Mutating a nanobody against a DUF3168 domain-containing protein

The target, a DUF3168 domain-containing protein or one domain of it: MYLPDQELFDYIYSASQEMGFDTYDHLPMQSENAEYPFVNIGDVQQLNIANKTAIGAELHITLNVWGDSESRFTVSKMSEKLAELANRVLITDHFRFVGRPSRTDKQILTDTSVPDTVLKHGIVALVFTLG

The starting nanobody: QVKLQQSGGGLVQPGGSLRLSCAASESVPYLIKEGWYRQAPGNQRELVATITSSGYTSYADSVKGRFTISRDNAKNTVYLQMNNLEPGDTAVYYCNLRYITDSNNVYNYWGQGTQVTVSS

A model of the two together, with the target as the first chain:
């Protein structure tokens, strides 16, 4: 049994690493001494599309870029680089994912949820369809 | 294209100090990471210290309190001050610079390597 959500996740994870970014499949705890900036690859949400013709699926994945308080522009550029994945057709061992760039959402937020720490958080939401 | 030129290093007795330098040929537009790594014979290259664009520093546990990374932005140069050196610090030290450009190209450059030998 092959899982499209897992293969997409693995592709995006590897692509982020190949771009030169420190990449995590979880949000690192402070005890892990993760060094800013880094990328966290979120879970894939798969939406099966019931339609009249065939089984369709949309896959949504969120990529998170975290930086320190002075890294807004670097976080923005890393987010833009990651967003380029939506301009591609991604080929995995068993699936083909067609990026939907018009449905990409990007934003940069200031995060103060950690006491006495200000972080920059780039959020890149990508959409793919099984082709 | 950016070039990294390392200097410093050499032979020193335990307890001694050295300062490594790594000069970049030009400034970079958007710094991702800048730091120092080391590699002893037969081992994998390991992280020693990093410095962010904002100046925050991070260190490997084995060098905390003994090594200090710093940067002079006017000279495009990063430094590693190594105090109280131990034989286990013997390695080739490499500086590393990763950055991203306005055109979203990512570059990862390494210096040529500088030998540090701590021997009694």
């Amino acid at each position: 049994m092959y899982l499209p959500d897992q293969e997409l996740f693995d592709y995006i994870y590897s692509a982020s690493q190949e771009m030169g970014f420190d990449t995590y499949d979880h949000l690192p705890m402070q005890s892990e001494n993760a060094e800013y900036p880094f990328v966290n690859i979120g879970d894939v949400q798969q939406l099966n599309i019931a339609n009249k013709t065939a089984i369709g699926a949309e896959l949504h994945i969120t990529l998170n870029v975290w930086g320190d308080s002075e890294s807004r522009f670097t976080v923005s550029k890393m987010s833009e680089k990651l967003a380029e994945l939506a301009n591609r057709v991604l080929i995995t061992d068993h699936f083909r994912f067609v990026g939907r760039p018009s449905r990409t959402d990007k934003q940069i937020l200031t995060d103060t949820s950690v006491p006495d720490t200000v972080l920059k958080h780039g959020i890149v939401a990508l959409v793919f369809t099984l082709g | 294209q950016v070039k990294l030129q390392q200097s410093g290093g050499g032979l020193v007795q335990p307890g001694g100090s050295l300062r490594l330098s790594c000069a970049a040929s030009e400034s970079v537009p958007y710094l991702i990471k800048e730091g120092w790594y080391r590699q002893a014979p037969g081992n994998q290259r390991e992280l020693v210290a990093t410095i962010t664009s904002s100046g925050y520093t991070s260190y490997a546990d084995s060098v905390k309190g003994r090594f200090t990374i710093s940067r002079d932005n006017a000279k495009n140069t990063v430094y590693l001050q190594m105090n109280n050196l131990e034989p286990g610090d013997t390695a080739v030290y490499y500086c590393n610079l990763r950055y991203i450009t306005d055109s979203n190209n990512v570059y990862n450059y390494w210096g040529q390597g500088t030998q540090v030998t701590v021997s009694s």

The site combines a helical face, including target F73, T74, K77, E80, K81 and E84, with loops that carry the acidic D22, E35, D68 and E70 and the ring-bearing F21, Y36 and P37. Residues are numbered sequentially along each chain, not by an antibody scheme. All structures and binding changes here are computed, and none has been observed in an experiment. Each trial is compared with the working design, initially the starting nanobody.

Trial 1. In the binder's CDR3, R98 forms a salt bridge with target D22 and a hydrogen bond to the G20 backbone, while N104 hydrogen bonds to target K77, K81 and E84. What do R98Y and N104Y do together?

Prediction: They are expected to impair binding severely, and no reliable pose emerges. Tyrosine cannot replace arginine's charge beside D22, and a ring at 104 may crowd the helix, but the two effects cannot be separated.

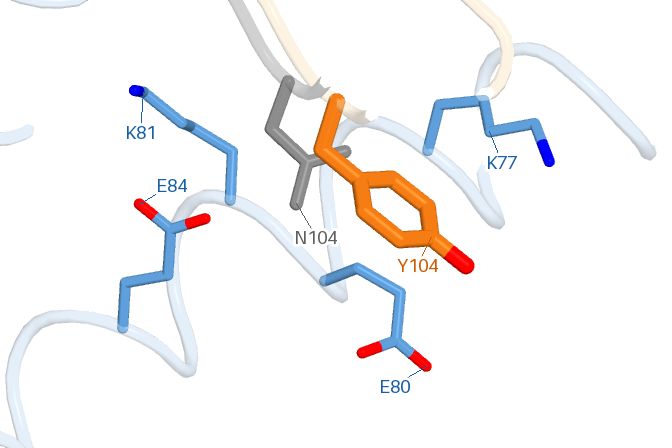
N104Y beside target K77, E80, K81 and E84, with the old side chain in gray, the new one in orange and target residues in blue. In every panel, a dashed line is a polar contact in that particular model; a bond that most other predictions lack is treated as absent in the text.

Trial 2. The backbone of CDR1 residue L31 hydrogen bonds to target T74, and T50 in CDR2 hydrogen bonds to target E35 and rests against it. How does L31D with T50Y fare?

Prediction: The calculation strongly disfavors the pair and leaves the pose uncertain. Aspartate adds charge near an acid-rich site, and tyrosine may be too large for threonine's place. Either could be responsible.

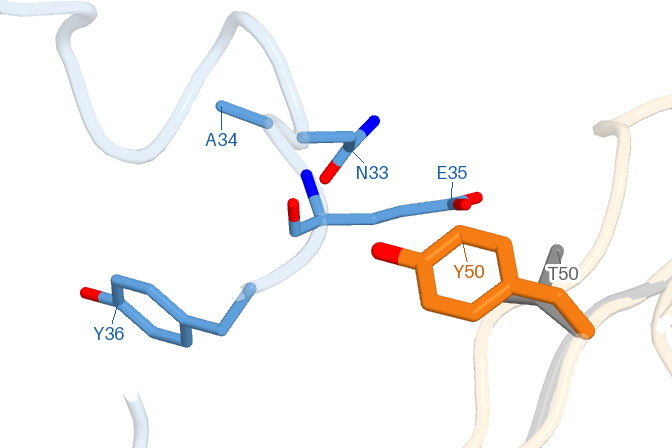
T50Y near target N33, A34, E35 and Y36, with the variant overlaid on the earlier design's pose.

Trial 3. Binder I32, in CDR1, lies against target F21 and P37. What follows from I32V, which removes one carbon?

Prediction: Binding is predicted to be much weaker, with no dependable placement of the nanobody. Valine is still hydrophobic and branched, so the likely problem is reach: this nonpolar patch seems to need isoleucine's full length.

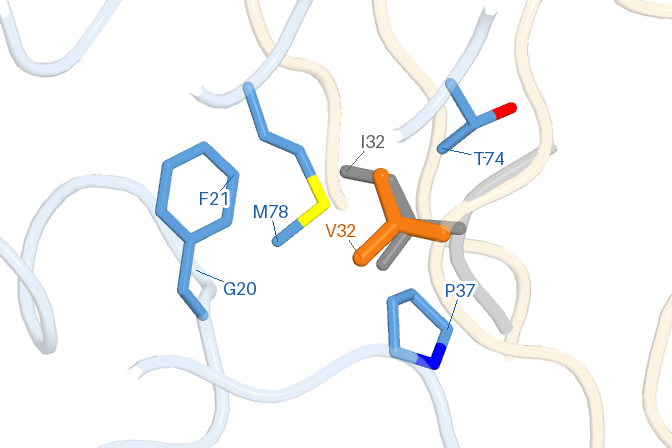
I32V among target G20, F21, P37, T74 and M78.

Trial 4. Also in CDR1, Y30 sits against target F73, T74 and K77. What is the effect of Y30E?

Prediction: The variant is expected to be a far weaker binder, and its pose is unresolved. Glutamate could in principle pair with K77, but that apparently does not make up for losing a broad aromatic surface against the helix.

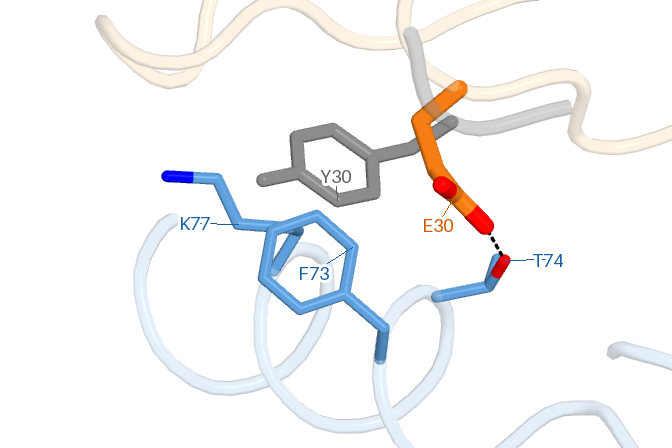
Y30E next to target F73, T74 and K77.

Trial 5. In CDR2, S54 hydrogen bonds to target D68 and touches E70, while S58 hydrogen bonds to target E35. How do S54R and S58E compare with these serines?

Prediction: Predicted binding is weaker, and the model gives no trustworthy pose. Arginine has the charge to suit D68 and E70 but may not fit, and the new glutamate may repel E35.

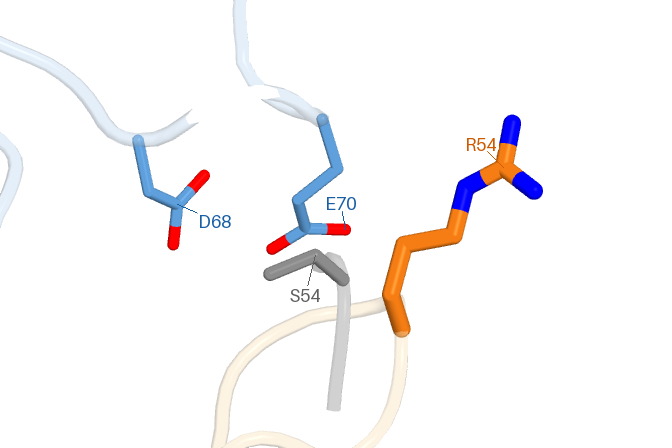
S54R beside target D68 and E70.

Trial 6. CDR2 residue Y56 makes no lasting contact with the target. What does Y56M do?

Prediction: It is predicted to improve binding, and the variant becomes the working design. M56 settles against target Y36 and D68. A flexible, nonpolar chain can probably bend onto a surface that the rigid tyrosine ring could not use.

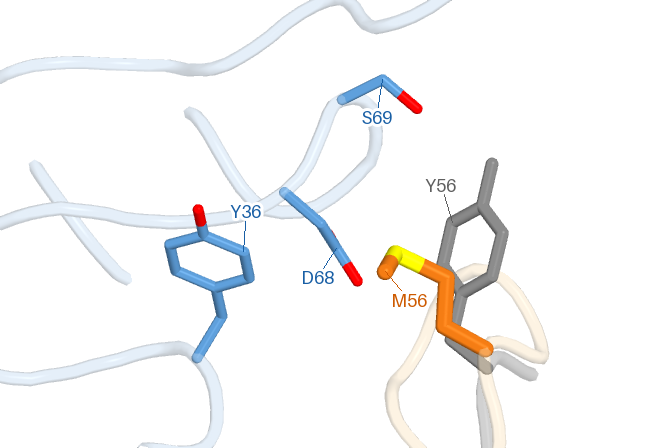
Y56M near target Y36, D68 and S69.

Trial 7. Binder S58 hydrogen bonds to target E35, and I100 in CDR3 leans on target K77. What happens with S58H and I100S?

Prediction: The pair is heavily disfavored by the calculation, with no clear pose, so the working design keeps only Y56M. Serine at 100 gives up nonpolar surface against lysine's hydrocarbon stem, and histidine may be awkward beside E35. Their shares of the loss are unknown.

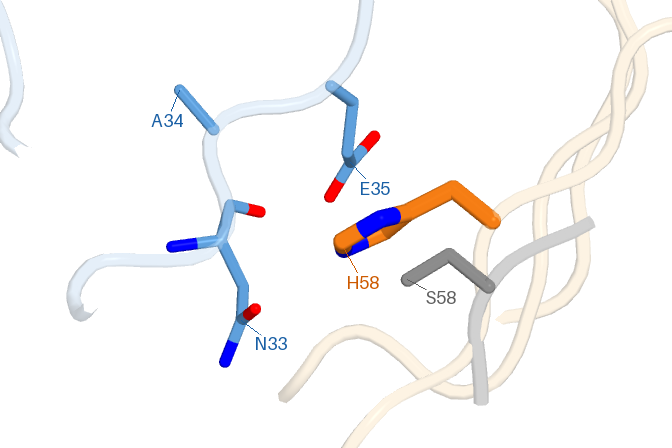
S58H beside target N33, A34 and E35.

Trial 8. Binder Y30 covers target F73, T74 and K77, whereas S53 in CDR2 only grazes target D68, E70 and S71. How does Y30E behave alongside S53Y?

Prediction: Predicted binding is far weaker, and the complex cannot be placed reliably. Y30E was already costly alone, so this shows only that a tyrosine at 53 does not rescue it.

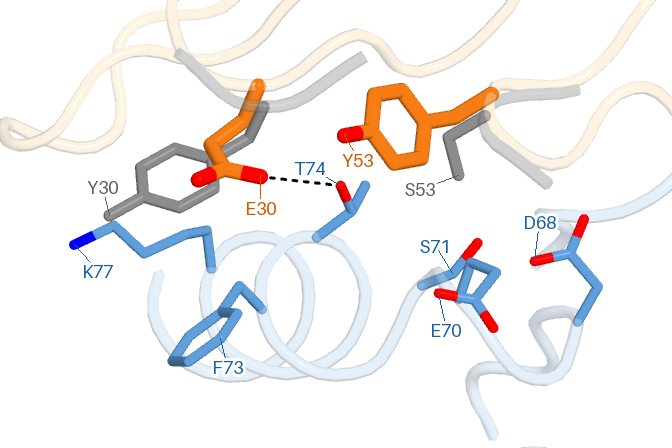
Y30E and S53Y with target D68, E70, S71, F73, T74 and K77.

Trial 9. K33 in the binder's CDR1 forms a salt bridge with target D22 and hydrogen bonds to the backbone of E35 and P37. Binder S58 hydrogen bonds to E35. What comes of K33Y with S58K?

Prediction: This variant is expected to be a weaker binder. Y33 hydrogen bonds to target D22 and the P37 backbone, and K58 reaches the backbone of target N33 and A34. However, D22 loses its salt bridges to both position 33 and binder R98, which may outweigh the new contacts.

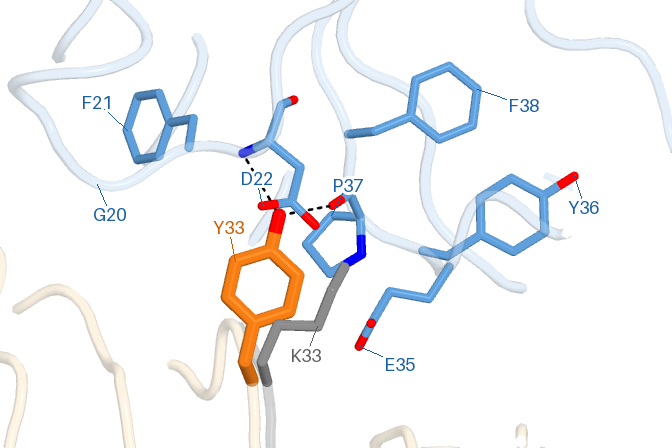
K33Y among target F21, D22, E35, Y36 and P37.

Trial 10. In CDR3, T101 just brushes target K77, and N104 hydrogen bonds to target K77, K81 and E84. What do T101Q and N104Y do?

Prediction: They are predicted to impair binding greatly, leaving the pose in doubt. Both variants carrying Y104 have fared very poorly, which suggests that the ring fits badly here, although it has not been tested alone.

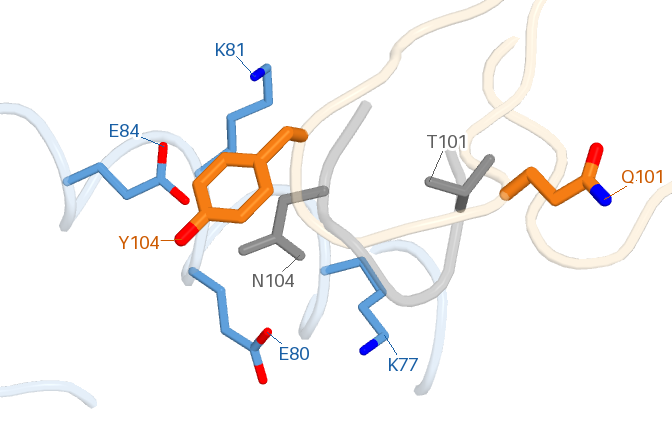
N104Y and T101Q near target K77, E80, K81 and E84.

Trial 11. Binder Y30 still rests on target F73, T74 and K77. How does the small, uncharged substitution Y30T fare?

Prediction: It is strongly disfavored by the calculation and yields no convincing pose. Since neutral threonine and charged glutamate are both costly, the missing ring is the likely common cause.

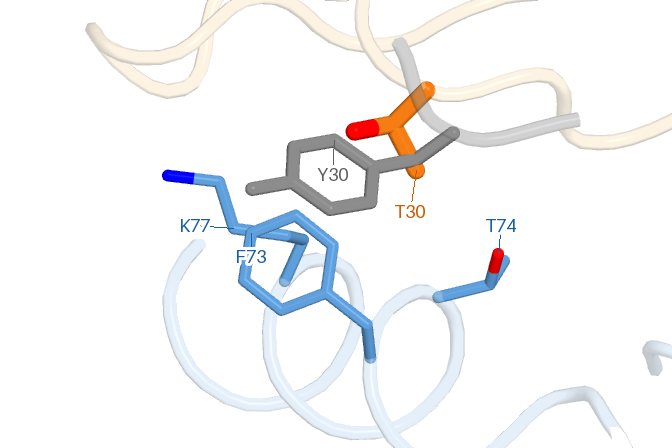
Y30T next to target F73, T74 and K77.

Trial 12. T52 in CDR2 hydrogen bonds to target D68, and N104 in CDR3 hydrogen bonds to target K77, K81 and E84. What is the result of T52A with N104L?

Prediction: Predicted binding is much stronger, and both mutations join Y56M in the working design. A52 scarcely contacts D68. L104 lies across target K77, E80 and K81 and keeps the backbone hydrogen bond to K81. Nearby, binder I100 gains contact with K81, and binder D102 trades a backbone hydrogen bond to K77 for a salt bridge. Leucine plausibly suits the hydrocarbon stems of these charged residues, though T52A may share the credit.

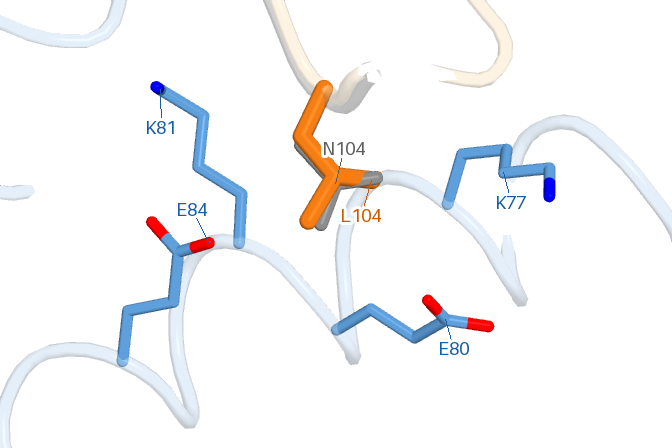
N104L beside target K77, E80, K81 and E84.

Trial 13. Binder Y30 contacts target F73, T74 and K77, and the L31 backbone hydrogen bonds to T74. What do Y30T and L31I do in this working design?

Prediction: The variant is expected to be a much weaker binder. T30 touches T74 and hydrogen bonds to K77 but misses F73, and I31 no longer makes the backbone bond. Binder I100 and V106 also lose contact with target K81. This again points to the value of the ring, though L31I may add to the cost.

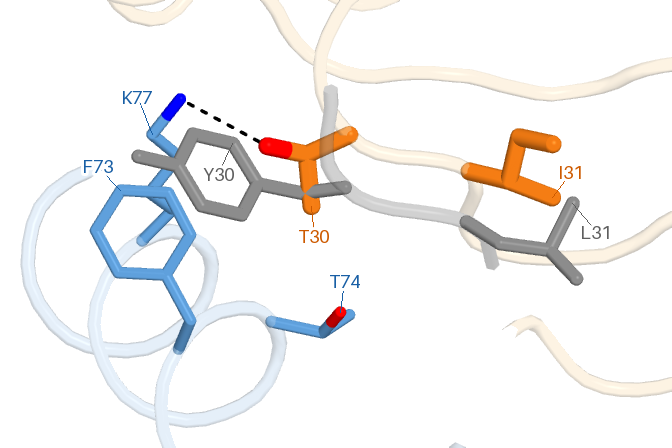
Y30T and L31I near target F73, T74 and K77.

Trial 14. Binder K33 now forms salt bridges with target D22 and E35, while S54 hydrogen bonds to target D68 and touches E70. What happens with K33N and S54G?

Prediction: The calculation favors the pair, and both enter the working design. Binder N33 hydrogen bonds to the backbone of target Y36, and the backbones of binder G54 and G55 hydrogen bond to D68. Binder A52 now meets Y36 and framework L47 meets E35, although T50 and S58 lose their hydrogen bonds to E35. The smaller residues may let the loops seat more closely, compensating for lysine's lost salt bridges, but neither mutation is isolated.

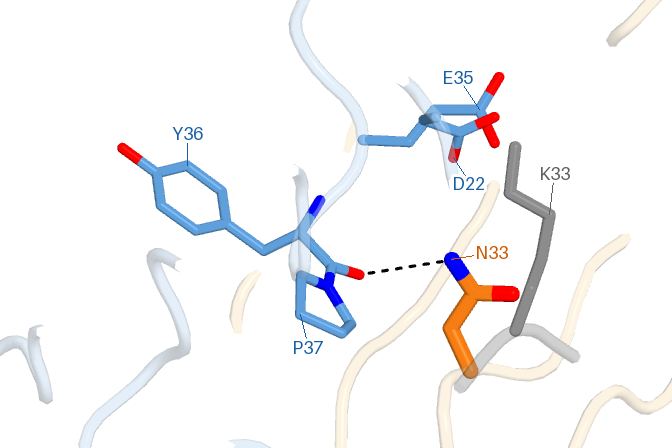
K33N beside target D22, E35, Y36 and P37.

Trial 15. In CDR2, S53 rests on target E70, and the G54 backbone hydrogen bonds to target D68. What is the effect of S53N with G54N?

Prediction: The mutations are predicted to impair binding. N53 adds a hydrogen bond to target S71, and N54 touches D68 and E70 but lacks glycine's backbone bond. Binder T50 and S58 regain their bonds to E35, while binder N33 and A52 lose Y36 and L47 loses E35. The extra bulk seems to undo the previous seating.

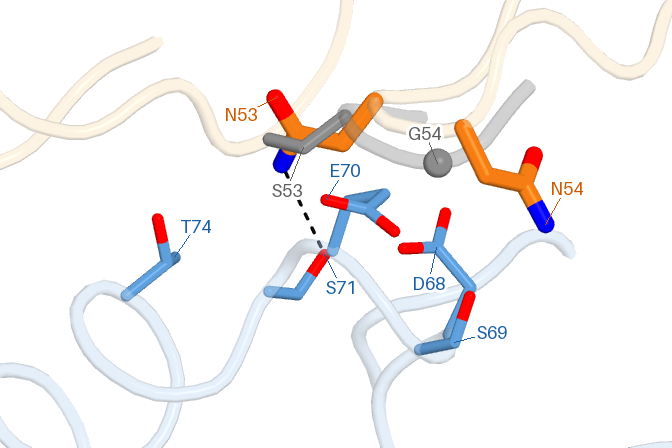
S53N and G54N near target D68, S69, E70, S71 and T74.

Trial 16. Binder G54 bonds to target D68 through its backbone, and L104 spans target K77, E80, K81 and E84. How do G54S and L104S fare?

Prediction: Predicted binding is far weaker. S54 hydrogen bonds to D68 and S104 to E80, but position 104 no longer covers K77 or E84. Binder N33, A52 and L47 lose the same contacts as in trial 15. Added hydrogen bonds apparently cannot replace leucine's coverage and the fit that glycine allows.

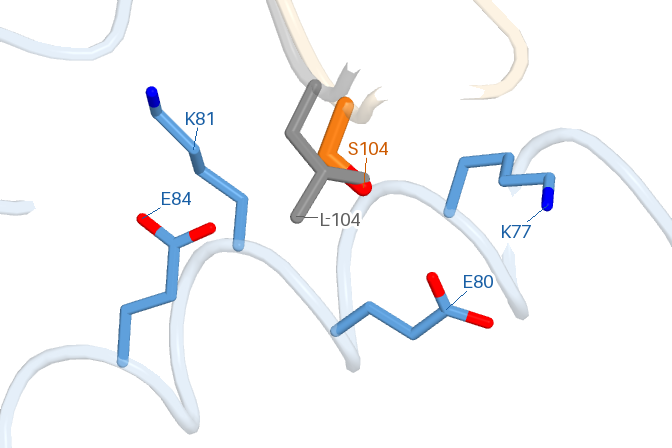
L104S beside target K77, E80, K81 and E84.

Trial 17. Binder T101 makes only glancing contact with target K77, and L104 lies over K77, E80, K81 and E84. What do T101N and L104M do?

Prediction: The variant is expected to be a weaker binder. N101 remains peripheral. M104 keeps the other helix contacts but loses K77, and binder I100 loses K81. Leucine's branched shape may fit better than an unbranched chain, though T101N could contribute.

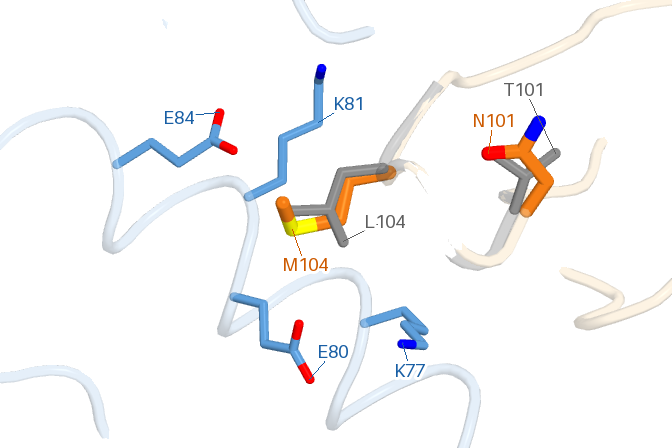
L104M and T101N near target K77, E80, K81 and E84.

The best design overall comes from trial 14 and carries K33N, T52A, S54G, Y56M and N104L. Its predicted binding is much stronger than that of the starting nanobody, and its interface is modelled with confidence.

The final sequence: QVKLQQSGGGLVQPGGSLRLSCAASESVPYLINEGWYRQAPGNQRELVATIASGGMTSYADSVKGRFTISRDNAKNTVYLQMNNLEPGDTAVYYCNLRYITDSLNVYNYWGQGTQVTVSS

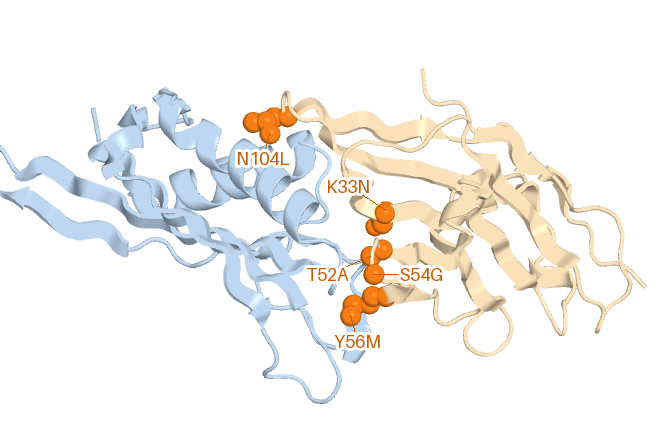
The whole final complex, with the target in pale blue, the binder in pale orange and the side chains that differ from the start as orange spheres.

For this target, the predictions favor well-fitted nonpolar side chains, even against charged residues. The clearest evidence comes from single mutations: the binder should keep the aromatic Y30 on target F73, T74 and K77, keep the full length of I32 on F21 and P37, and use the flexible M56 against Y36, D68 and L119.

Paired mutations give less certain support to the rest. On the target's helix, the predictions favor leucine at binder position 104, with I100 alongside and D102 paired with K77. At the acidic loops, they favor keeping R98 for salt bridges to D22 and E35, a compact N33 bonded to the Y36 backbone, and small residues at 52 and 54, with the binder's backbone bonding to D68.

The calculation argues against shrinking binder position 32 or removing the ring at 30. More tentatively, it disfavors tyrosine, serine or methionine at 104, bulky or charged replacements at 50 and 58, and restoring a side chain at 54. A new hydrogen bond is not expected to help much if it costs the close fit around it.